# Substitutions in a nanobody modelled against a DUF302 protein

The target was a DUF302 domain-containing protein from Rhodocyclales.

Target sequence: MAGTGTRAADDIVVRELHPLAYADARAALLDAFVDEGLAPPAVSPFGDMLVRTAPDLGHRADFYGEAEIFSFCSAQVSGRMIAEDVRNIALCPMTVALYTLPSQPRTVFLATRPPALKSPAGEFARALLRRITGRTADNAGLTQ

Starting nanobody (VHH), numbered sequentially like the target: EVQLVESGGGLVQAGGSLRLSCVASGITLDSDNVAWYRQPPGNERDWVATIVEGEPVYADSVKGRFTVSRDNAKNTLYLQMNSLEPEDTATYYCWDWKQKIWGQGTLVTVSS

All structures and outcomes below are computational predictions, and none has been checked by experiment.

## The three CDR loops

Step 1 introduced N33S in CDR1 and V52I in CDR2 of the binder. The starting design, which served as the parent, had no reliable placement on the target, so neither old residue had known contacts. Predicted binding placed the pair below the parent, and it was discarded. The variant also lacked a dependable pose, leaving no contacts to explain the decline.

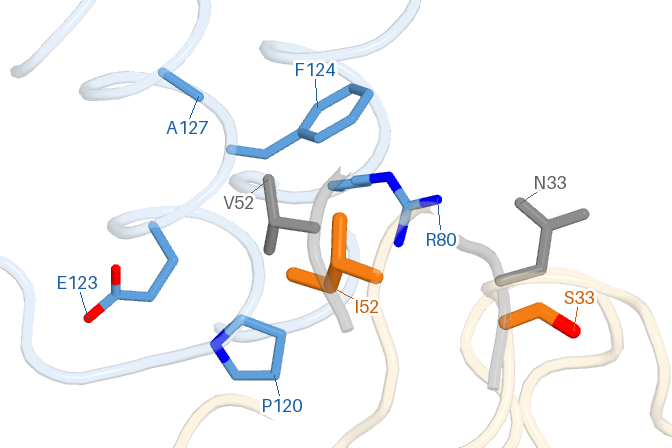
Binder substitutions V52I and N33S are shown with target R80, P120, E123, F124 and A127, with old side chains in gray, new ones in orange and target residues in blue. Throughout, dashed lines are the polar contacts of just the one model drawn; the text counts only contacts that most of the models share.

Step 2 combined N33G with W97I in CDR3, again at positions without defined contacts. Together they weakened predicted binding and were dropped. Glycine loosens a backbone and isoleucine offers less surface than tryptophan, but with the pose still uncertain, neither effect could be blamed.

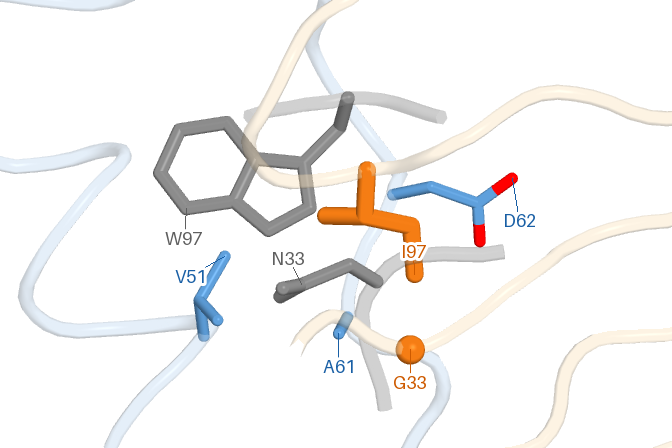
W97I and N33G are shown with target V51, A61 and D62, the old binder laid onto the new pose.

Step 3 made D32S in CDR1 and T50E and I51T in CDR2, none of which had an established partner on the target. The variant's modelled binding underperformed the parent's, and the parent stayed. The substitutions moved a negative charge between loops and removed a hydrophobic side chain, without producing a trustworthy pose.

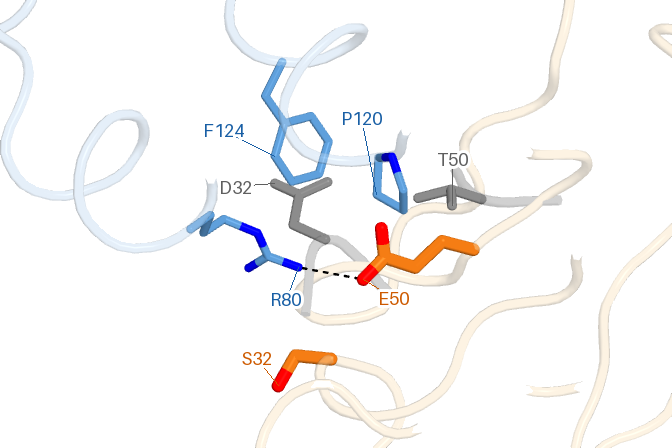
T50E and D32S are shown with target R80, P120 and F124.

Step 4 paired E53V in CDR2 with W97L, replacing an acid and an aromatic residue whose contacts were unresolved. The prediction ranked this pair below the parent, so it was set aside. The two aliphatic replacements left the placement in doubt, and their separate effects could not be read.

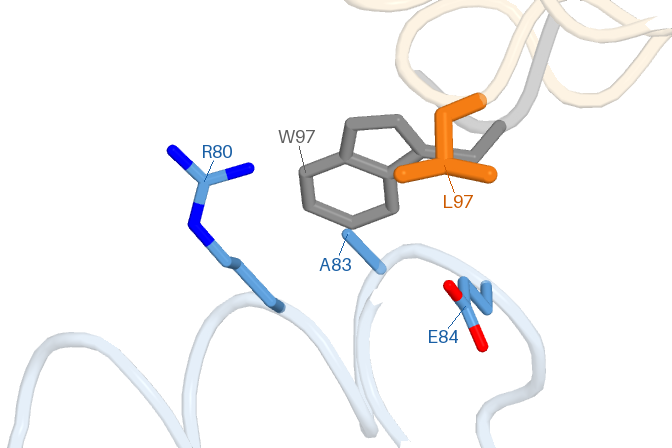
W97L is shown with target R80, A83 and E84, the old binder laid onto the new pose.

Step 5 tested N33Q with E53R, lengthening one amide and reversing one charge, still with no parental contacts to go on. The substitutions were predicted to weaken binding and were not kept. No credible interface emerged to show why.

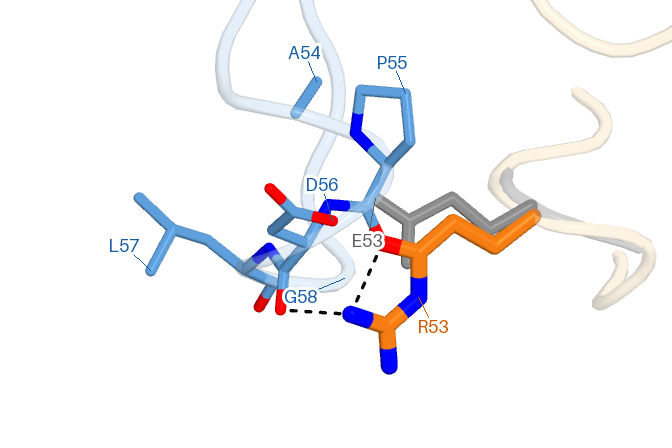
E53R is shown with target A54, P55, D56, L57 and G58, the old binder laid onto the new pose.

## The CDR2 side of the interface

Step 6 made T50N alone, exchanging a branched threonine of unknown contacts for a more polar amide. The variant's computed binding fell short of the parent's, and T50 was retained. The pose remained unsettled, so the result showed only that asparagine was less favored here.

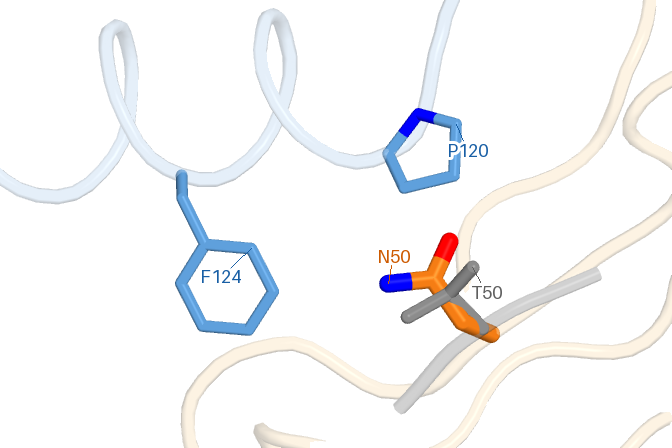
T50N is shown with target P120 and F124.

Step 7 introduced E53D, which kept the charge but shortened by one methylene a side chain with no assigned partner. Predicted binding was about level with the parent, and the substitution was not adopted. D53 did form a salt bridge with target R131 in the model. This suggested a partner for an acid at this position, although the pairing brought no clear gain.

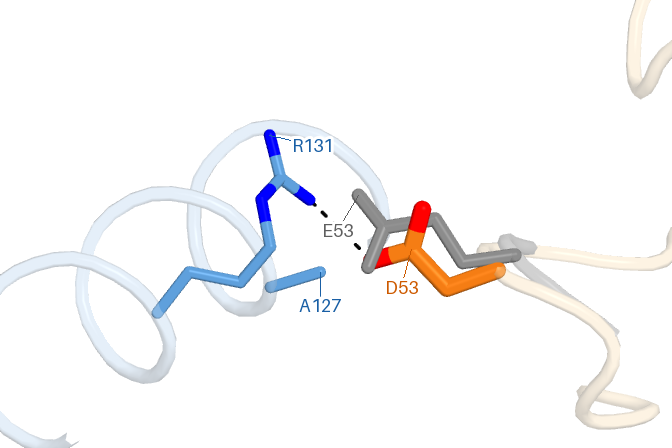
E53D is shown with target A127 and R131.

Step 8 made V57R in CDR2, where the valine had no reliably modelled contacts. The substitution improved predicted binding, and the variant became the parent. R57 lay against target E123 and formed a salt bridge with it, while also approaching the like-charged target R130. Arginine offers both a long stem for packing and a positive tip, and its pairing with E123 probably outweighed any repulsion from R130.

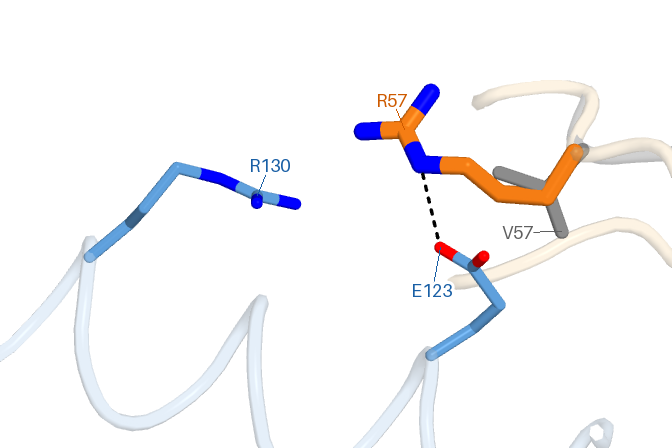
V57R is shown with target E123 and R130.

## CDR1 and CDR2 together

Step 9 introduced N33P, replacing an asparagine that only grazed target R80. The variant's modelled binding was far poorer than the parent's, and it was rejected. The binder no longer had a well-defined position on the target. So light a contact hardly explained a loss this large, and proline may instead have constrained CDR1 in a way that this parent could not accommodate.

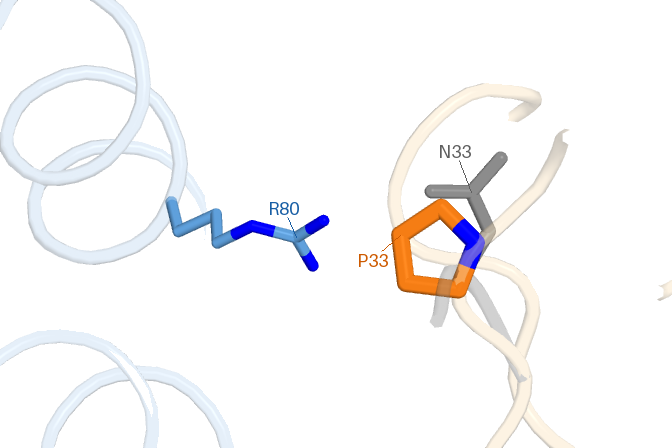
N33P is shown with target R80, the variant laid onto the earlier design's pose.

Step 10 combined T50V with E53D. In the parent, T50 rested on target P120 and E53 formed a salt bridge with target R131. The prediction placed the pair above the parent, and both were carried forward. V50 lightly touched target F124, while D53 kept the salt bridge and also packed against R131.

Other contacts shifted too: binder W97 gained target P120 and F124 and left target G79, and framework residue W47 lost target E123. Replacing the threonine hydroxyl with a methyl plausibly suited the nonpolar P120 and F124 surface. E53D alone had been roughly neutral, but in a different parent, so the gain could not be assigned to either substitution.

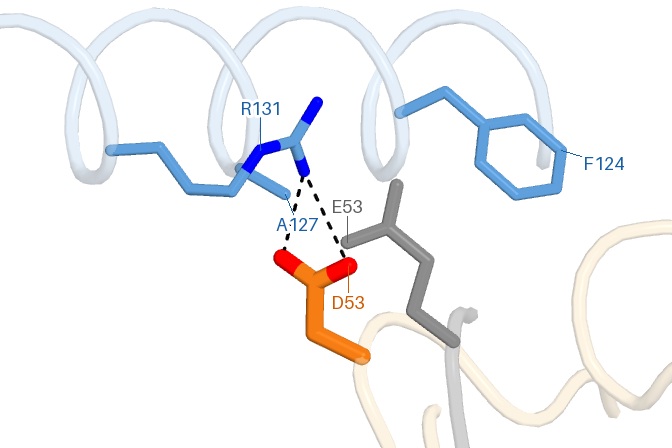
E53D is shown with target F124, A127 and R131.

Step 11 made V50W and D53N, altering the light contact with target F124 and the packing and salt bridge at target R131. Together they greatly weakened predicted binding and were discarded. The variant had no dependable pose. Tryptophan may have been too bulky for the space beside F124, and asparagine lacked the charge to pair with R131, so either could have caused the loss.

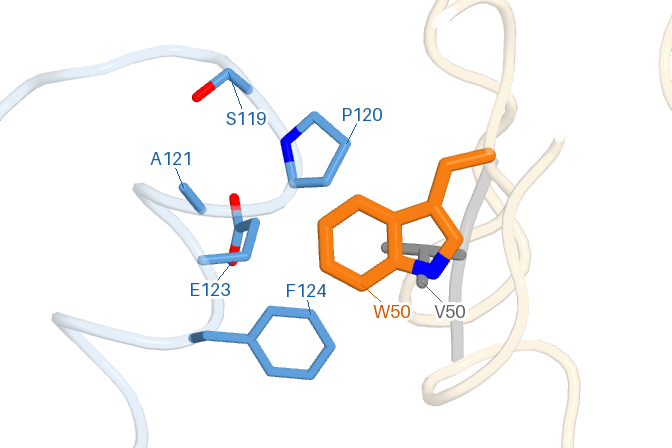
V50W is shown with target S119, P120, A121, E123 and F124.

## CDR3 and the other loops

Step 12 reversed a charge in CDR3 with K98D, at a lysine that made no consistent contact with the target. The variant's computed binding outperformed the parent's, and it became the new parent. D98 made only marginal contact with target R80. The benefit was therefore likely electrostatic, since an acid near that arginine would be attracted where a lysine would be repelled, even without close packing.

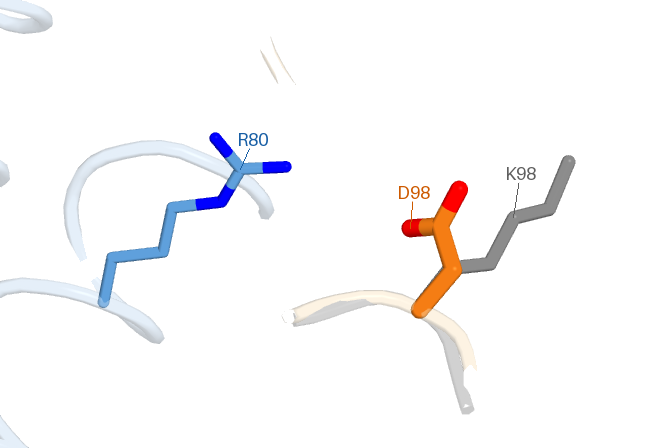
K98D is shown with target R80.

Step 13 paired D53G with W97Q. D53 had packed and formed a salt bridge with target R131, while W97 had lain against target R80, P120 and F124. Predicted binding put the variant far below the parent, which was retained. The pose again became uncertain. Removing a charge pair and making a large hydrophobic residue polar probably undermined two parts of the interface at once, although their shares could not be separated.

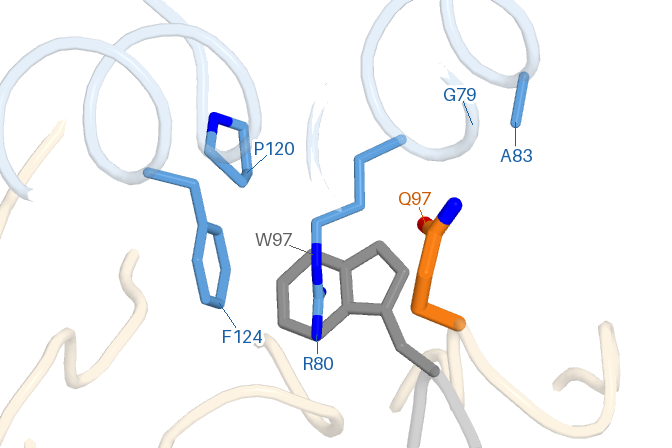
W97Q is shown with target G79, R80, A83, P120 and F124.

Step 14 combined S31A and N33P in CDR1 with W97I. S31 had no persistent target contact, N33 now had a hydrogen bond to target R80, and W97 covered target R80, P120 and F124. The set improved predicted binding, and all three were carried forward. A31 still made no steady contact, P33 packed against F124, and I97 kept R80 and F124. Binder Y37 and V50 gained contact with P120, and W47 regained target E123.

N33P had fared much worse alone in step 9, and W97I had been part of an unfavorable pair in step 2. One reading is that the smaller residue at 97 left room for proline and let the nonpolar side chains settle around F124 and P120. The intervening substitutions could also have mattered, and no variant isolated the cause.

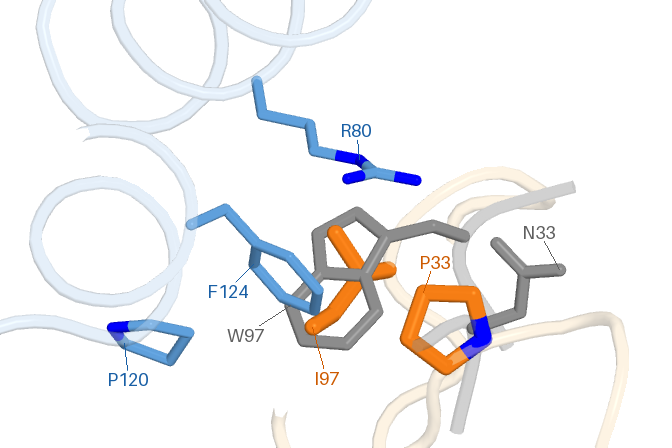
W97I and N33P are shown with target R80, P120 and F124.

## Charged positions in CDR3 and CDR2

Step 15 made D98K, restoring the original lysine where the parent's aspartate now formed a salt bridge with target R80. The variant's modelled binding was far weaker than the parent's, so D98 stayed. K98 held no stable contact with the target. Together with step 12, this single substitution supported a preference for an acid over a base near R80 in two different backgrounds.

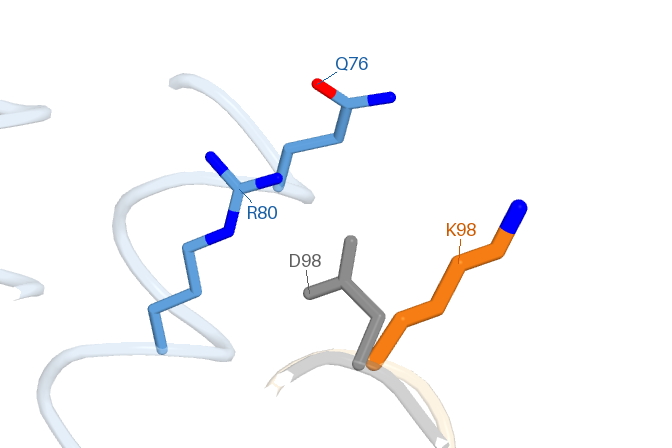
D98K is shown with target Q76 and R80.

Step 16 returned three CDR2 positions to their starting residues through V50T, D53E and R57V. V50 had packed against target P120 and F124, D53 had paired with target R131, and R57 had packed and formed a salt bridge with target E123, close to target R130. The prediction ranked the variant far below the parent, and it was not kept.

T50 retained only P120, E53 packed against R131 and preserved that salt bridge, and V57 touched E123 without any charge pairing. The lost E123 salt bridge and F124 contact were the likeliest causes, the former consistent with step 8, although the three substitutions were not separated here.

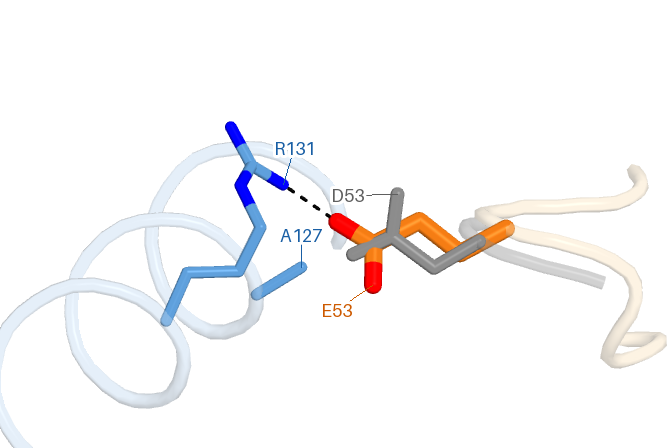
D53E is shown with target A127 and R131.

## The assembled interface

The best design came from step 14 and carried S31A, N33P, T50V, E53D, V57R, W97I and K98D. Its predicted binding was far better than that of the starting design, and its interface was modelled with confidence.

Final sequence: EVQLVESGGGLVQAGGSLRLSCVASGITLDADPVAWYRQPPGNERDWVAVIVDGEPRYADSVKGRFTVSRDNAKNTLYLQMNSLEPEDTATYYCWDIDQKIWGQGTLVTVSS

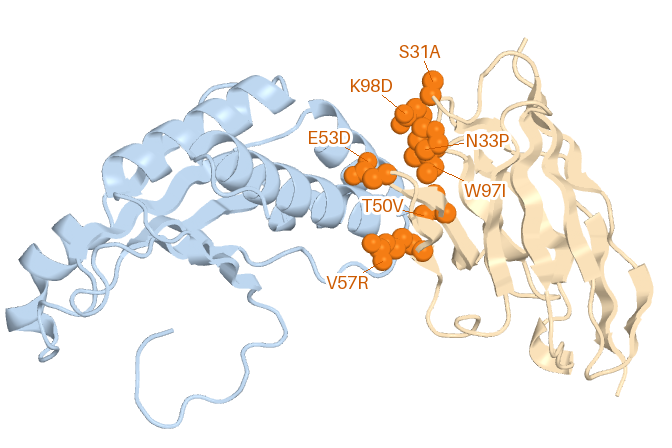
The whole final complex is shown with the target in pale blue, the binder in pale orange and the side chains that differ from the start as orange spheres.

The predictions favored a nonpolar center over the target's helical residues P120 and F124. Binder P33, V50, V52 and I97 packed against F124, while V50 and framework residues Y37 and W47 covered P120. W47 also reached target E123 and the loop residues K118 and S119. Compact hydrophobic side chains suited positions 33, 50 and 97 in combination, though proline at 33 and isoleucine at 97 were favored only together and in an already improved parent.

Around this center, the predictions favored complementary charges: an acid at binder position 98 for target R80, an arginine at 57 for target E123, and an acid at 53 for target R131. Framework D60 added a salt bridge to target K118. Single substitutions supported the choices at 57 and 98, whereas aspartate had no demonstrated advantage of its own over glutamate at 53.

The clearest things to avoid were lysine at 98 and valine in place of arginine at 57. The predictions also disfavored polar or very bulky residues at 50, glutamine at 97 and loss of the negative charge at 53, although most of that evidence came from combined substitutions.